The target is a MarR family winged helix-turn-helix transcriptional regulator from Apibacter.

Target sequence: MKNRITIDYILRSTWLSIQKMYNEEAIHFGATMSGAFTLLSIDPKKGTPSSSLGPKMGIAATSLSRTLNDLEQRKLIKRTTSKEDKRSIIISLTHEGLRMRDISKQYVKEFHHTIEKEIPMDKLTIFYDVMDEINRIITKKRMKKNEKTH

Starting binder sequence: SFFSFSSSSDYDADDVPLLAVFALEAFGDGSVDVSSFTDLFLSAYLASGSSIEEEEDQELARRLLEAGRRGDSAEALNVMQRLLRRAARRR

Backbone model:
Amino acid sequence: MKNRITIDYILRSTWLSIQKMYNEEAIHFGATMSGAFTLLSIDPKKGTPSSSLGPKMGIAATSLSRTLNDLEQRKLIKRTTSKEDKRSIIISLTHEGLRMRDISKQYVKEFHHTIEKEIPMDKLTIFYDVMDEINRIITKKRMKKNEKTH
Amino acid sequence: SFFSFSSSSDYDADDVPLLAVFALEAFGDGSVDVSSFTDLFLSAYLASGSSIEEEEDQELARRLLEAGRRGDSAEALNVMQRLLRRAARRR
Repeated sequence: MKNRITIDYILRSTWLSIQKMYNEEAIHFGATMSGAFTLLSIDPKKGTPSSSLGPKMGIAATSLSRTLNDLEQRKLIKRTTSKEDKRSIIISLTHEGLRMRDISKQYVKEFHHTIEKEIPMDKLTIFYDVMDEINRIITKKRMKKNEKTH
Repeated sequence: SFFSFSSSSDYDADDVPLLAVFALEAFGDGSVDVSSFTDLFLSAYLASGSSIEEEEDQELARRLLEAGRRGDSAEALNVMQRLLRRAARRR
């Protein structure tokens, strides 16, 4: 063989395959990973005040606004005025939003379960150990470059 | 410092895998505050019944919070996957 496949090529191509699989199941994640995280972060019974959702998730207001607009367009959330405080906007999951939230959680769990069922644990353990070693090498290069050499 | 502001987590053990997948995408594009998310993740991890009684888990938790304070998303991602793998081995 004339060319060897590099580690970064293998890692990136495998991640792209996983990402494509998730995107083809877009209804499971509310179209985006940000959508899935947002659905997960909304209180399923009481909803969540719009002003508290960004700080709770640790995301910028502009990113949250775009995600909320997309979820509302997809009819996965609704905005209502709080009965206790008319100045408060409450973000609530719709029936479909609740269903999508639960499907998204289950899909990620089932994918992990399938990997662990299909691949012997001793092979997975070796894979994880190799990834740890690679990460250690990368961390050392980053730390050495940043410390005292600037 | 000890534990963050999270008094009780809105997330449970079923949420943790999805949080990890989201972190991979969100840290890459900078849309998530790393410190806030690492606090959130650790709270969810502990609320799921996962233990940090062992020395290695305590060191990983400390590293995670430090990575969050520095905004070091790569270190945060690395520590989170190690915590998840350790928890999985105990199940």

All structures and outcomes described here were predicted by computation, and none was measured.

The first variant changed the binder by D14W/L18T/F37I. D14 had formed a salt bridge with target K109, L18 had packed on target A36 and L40, and binder F37 had met the target's own F37. The variant ranked far worse and had no reliable pose. It gave up a charge pair and reshaped two hydrophobic contacts at once, so no single change could be blamed.

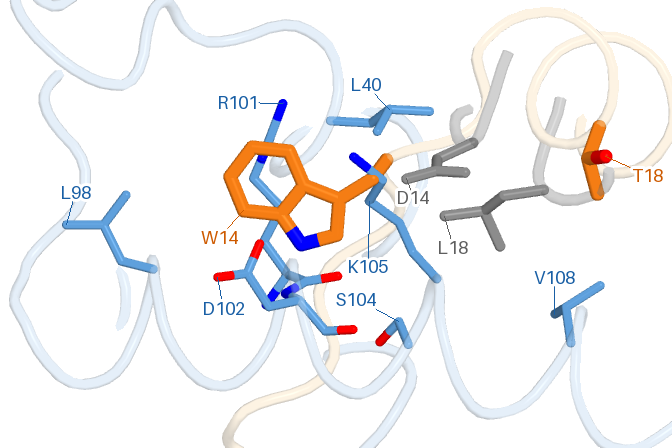
L18T and D14W laid onto the earlier pose near target L40, K105 and V108, with old side chains gray, new ones orange and target residues blue. Only one of the repeated predictions is pictured each time, with dashes for its possible hydrogen bonds; the description keeps to bonds found in a majority of the models.

F22L/V32P altered binder F22, which lay against target S34 and F37, and V32, a loop residue touching target I59. The predicted effect was negative, and the binder could not be placed with confidence. Leucine offers less surface than an aromatic ring, and proline restricts a loop's backbone; either may have mattered.

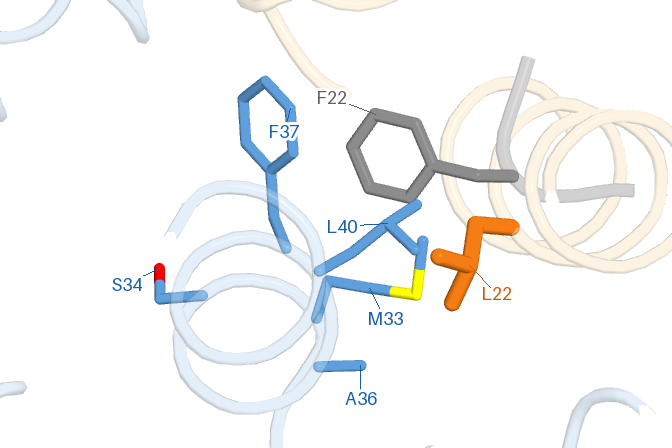
F22L beside target M33, S34, A36, F37 and L40.

In D12N/L24M/R89T, the binder residues replaced were D12, paired with target K105, L24, resting on target W15, and R89, which had no steady partner. This variant ranked worse, with an uncertain pose. Neutralizing D12 was one possible cause, but it was not tested alone.

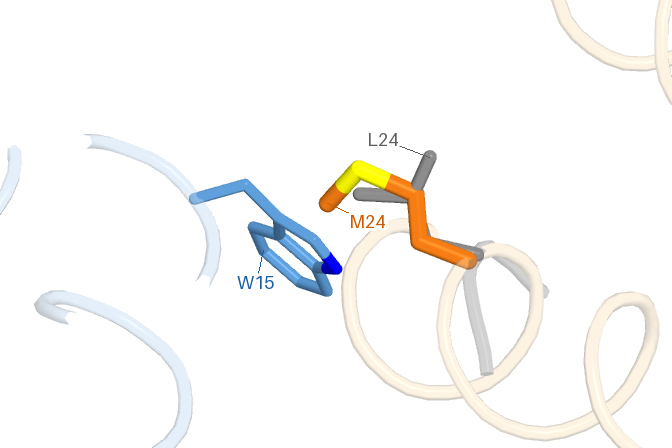
L24M beside target W15.

E25F replaced a glutamate in the binder's first helix that had packed on target M33. It was computed to be favorable and became the parent, the design on which further changes were made. The new ring kept M33 and reached target W15, Q19, Y22 and N23 as well. This largely uncharged patch probably suited a broad hydrophobic side chain better than a carboxylate.

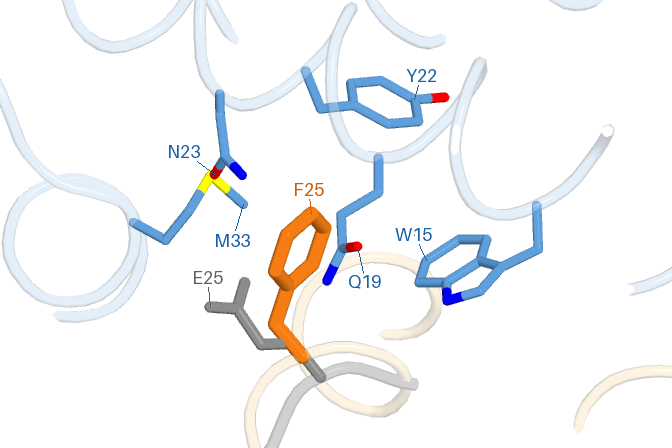
E25F among target W15, Q19, Y22, N23 and M33.

Next door, L24Q changed the binder leucine lying on target W15. The variant ranked worse. Glutamine still touched W15, but a polar amide is likely a poorer cover for the indole ring. Binder L18 and L19 also each lost a contact.

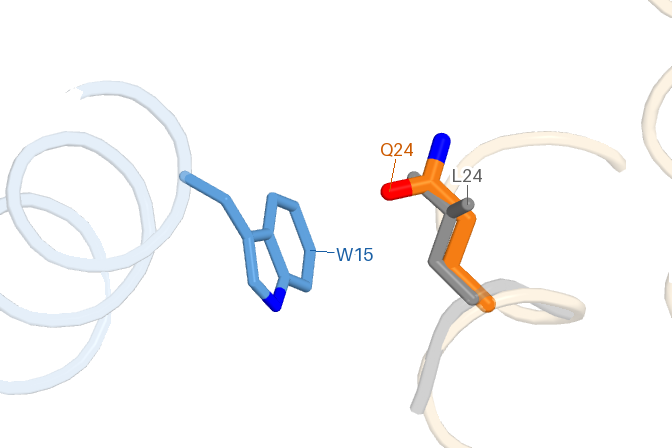
L24Q against target W15.

D14S/F22M replaced the binder's partner for target K109, together with the ring that now lay across target M33, A36, F37 and L40. The predicted effect was strongly negative, and no dependable pose emerged. The lost charge, the lost ring or both could have been responsible.

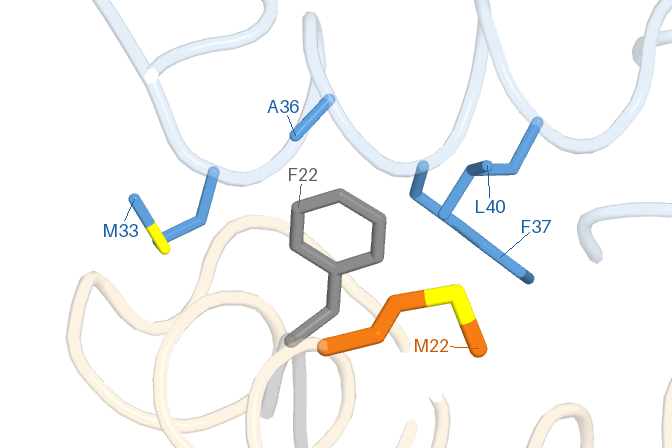
F22M near target M33, A36, F37 and L40.

L18V/L19M changed adjacent binder leucines. L18 had touched target L40, S104, K105 and V108, and L19 had touched target F37 and L40. The pair ranked far worse and left the pose unresolved. Both new residues were still hydrophobic, which suggested that side-chain shape mattered here too.

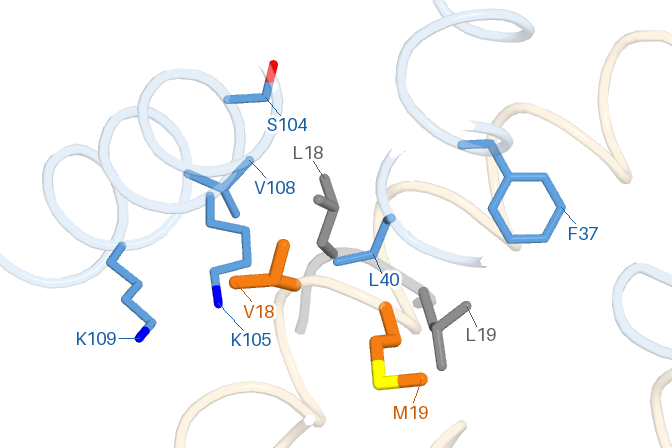
L18V and L19M near target F37, L40, S104, K105 and V108.

D12E/D14W altered the binder aspartates paired with target K105 and K109, respectively. It was computed to be highly unfavorable, again without a trustworthy pose. Glutamate preserved the charge while tryptophan did not, making D14W the more natural suspect, although the two were not separated.

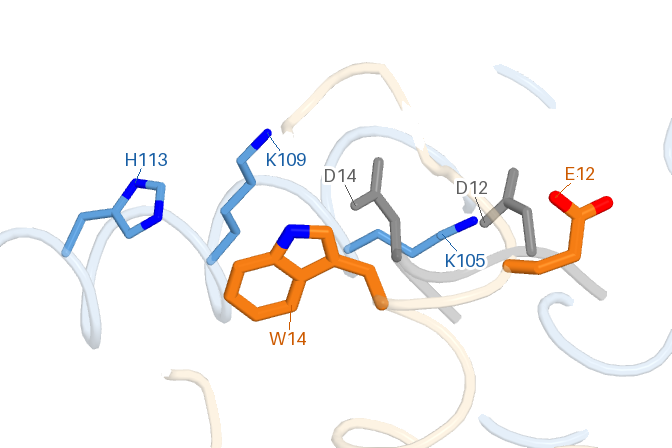
D14W and D12E near target K105, K109 and H113.

D10S/A26L combined a loop change with one in the first helix. Binder D10 had a salt bridge to target K56 and a backbone hydrogen bond to R101, but sat close to the like-charged target D43. Binder A26 had no steady contact. The variant ranked far better and became the parent. S10 only grazed D43 and R101, while L26 packed on target M33 and F37. Relief of charge repulsion and added hydrophobic packing were both plausible contributors.

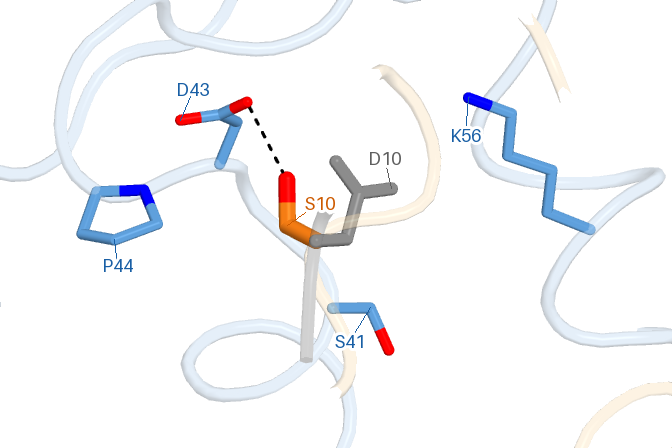
D10S near target S41, D43, P44 and K56.

D15H replaced a binder aspartate that packed on target L40 and paired with K105. The predicted effect was strongly negative, and the binder had no well-defined placement. Histidine is bulkier and mostly neutral, so it probably could not stand in for a carboxylate beside the target's basic residues.

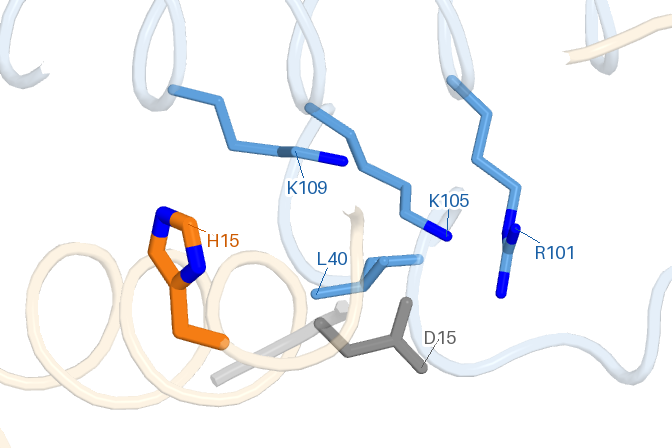
D15H laid onto the earlier pose near target L40, R101, K105 and K109.

S10H/D33S/S48A followed. Binder S10 had made only glancing contacts, D33 had packed on target G58 and formed a backbone-to-backbone hydrogen bond with it, and S48 had no steady partner. The combination was computed to be favorable and was carried forward. H10 packed on target I42, D43 and P44 and hydrogen-bonded to K56. S33 kept the G58 contacts and A48 gained none, pointing tentatively to the histidine.

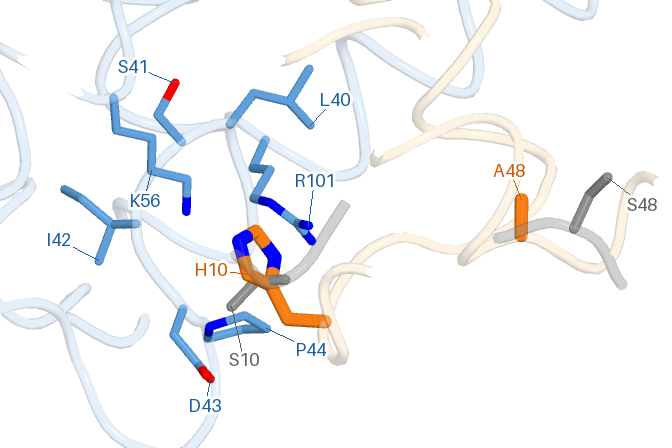
S10H and S48A, with target I42, D43, P44 and K56 among the residues drawn.

H10S/S73A removed that histidine from the target's I42–P44 loop and changed binder S73, which had no steady contact. It ranked worse. S10 kept a hydrogen bond to target K56 but lost the loop packing, a likelier cause than A73, which stayed out of contact.

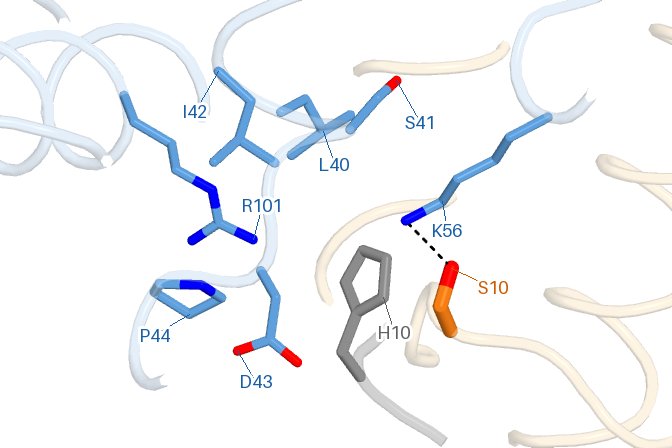
H10S near target I42, D43, P44 and K56.

H10S was then made alone, at the same site beside the target loop and K56. The predicted effect was negative. Serine retained target D43 and the K56 hydrogen bond but no longer reached I42 or P44, and renewed contact between binder Y11 and target S41 did not compensate. This isolated a benefit of histidine, probably its ability to cover the loop without bringing a negative charge to D43.

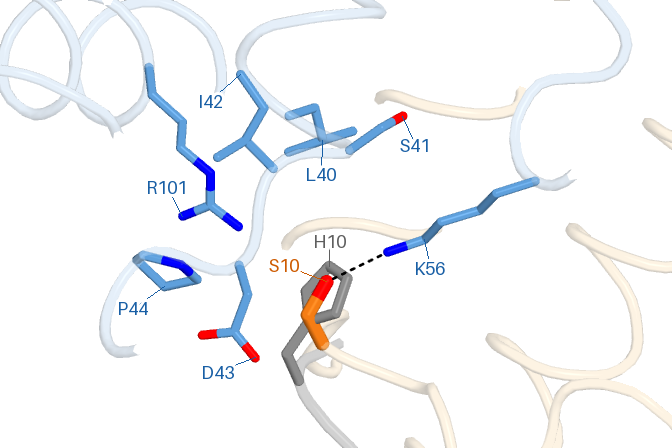
H10S on its own, facing target I42, D43, P44 and K56.

L18I exchanged the binder leucine touching target L40, S104 and K105 for its isomer. The variant ranked far worse. I18 kept L40 and K105 but traded S104 for V108, and binder D15 lost its packing on K105. Such modest shifts did not fully explain so large an effect. Branching next to the backbone may have fitted poorly, a feature shared by the threonine and valine tried here earlier.

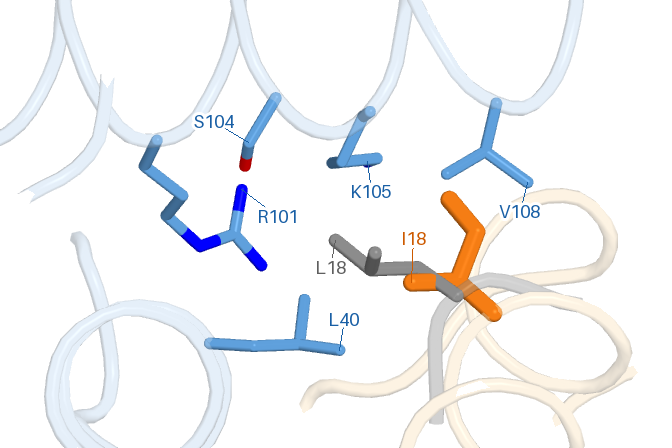
L18I among target L40, R101, S104, K105 and V108.

S9A/H10S/L19F changed binder S9, which had no steady contact, H10 at the target loop, and L19 on target F37 and L40. It was computed to be highly unfavorable. A9 gained no partner, S10 touched only D43, and F19 kept the leucine's partners while nearby binder D15 and L18 each lost a packing contact. The drop exceeded that of H10S alone, hinting that the larger ring crowded its site.

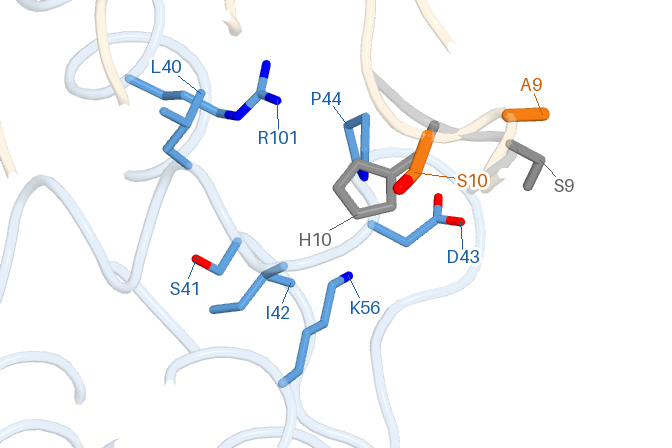
H10S and S9A near target I42, D43, P44 and K56.

L19F/S33D altered the same binder leucine on target F37 and L40, along with the serine held against target G58. It ranked far worse. The pose shifted, neither new residue kept a steady contact, and binder H10 and Y11 lost their contacts with target K56. An oversized residue at position 19 may have dislodged the helix.

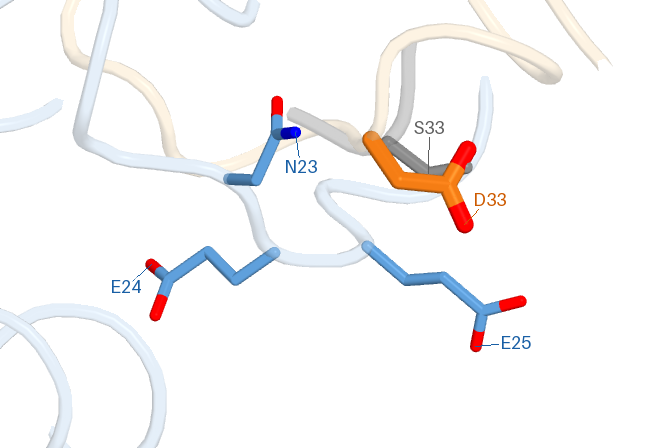
S33D, with the old binder laid onto the new pose, near target N23, E24 and E25.

S33D alone changed only the binder residue paired with target G58. The predicted effect was neutral, and the parent was retained. Aspartate kept both the packing and the hydrogen bond, as would be expected for a bond between backbones. This implicated L19F in the preceding variant's decline.

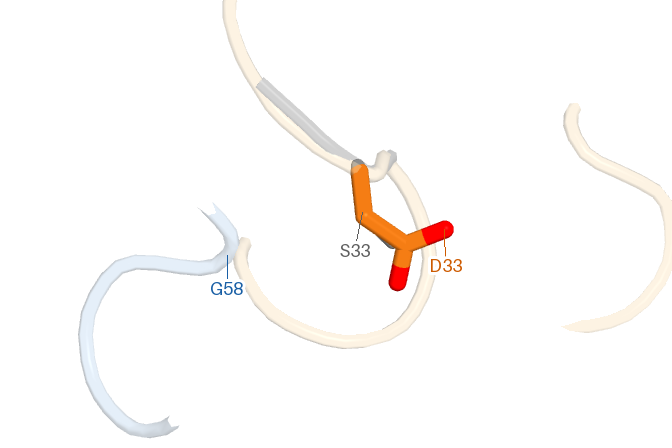
S33D beside target G58.

The best design overall carried D10H/E25F/A26L/D33S/S48A relative to the start. It ranked far better than the starting binder and had a confidently predicted interface.

Final binder sequence: SFFSFSSSSHYDADDVPLLAVFALFLFGDGSVSVSSFTDLFLSAYLAAGSSIEEEEDQELARRLLEAGRRGDSAEALNVMQRLLRRAARRR

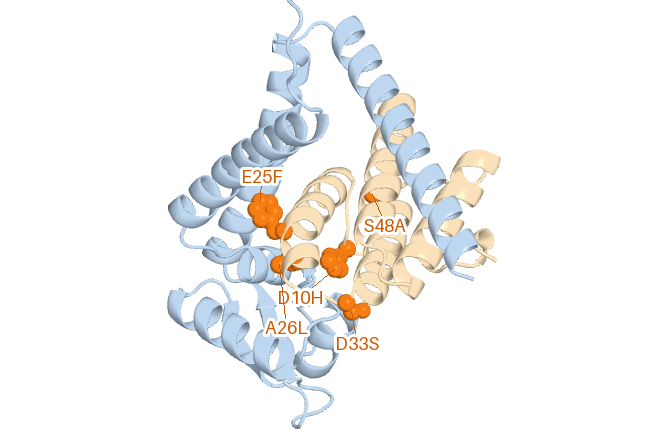
The final complex, with the target pale blue, the binder pale orange and side chains that differ from the start as orange spheres.

For this target, the predictions favored a closely fitted hydrophobic face on the binder's first helix. That meant leucines at 18 and 19 around target L40, leucine at 24 on W15, and phenylalanine at 25 across W15, Q19, Y22 and M33. Binder F22 and L26 completed the face over target F37, although each was changed only in combination.

Beside that face, the predictions favored aspartate at binder position 15, paired with target R101 and K105. Grouped changes also supported keeping D12 and D14 opposite K105 and K109. Histidine was preferred at binder position 10, against the I42–P44 loop, while position 33 accepted serine or aspartate for its backbone bond to G58. Binder D72 and R85 paired with target R142 and D132, but were never varied.

The predictions argued against β-branched residues at 18, a polar amide at 24, loss of the charge at 15 and, less directly, a bulky ring at 19 or an acid beside target D43.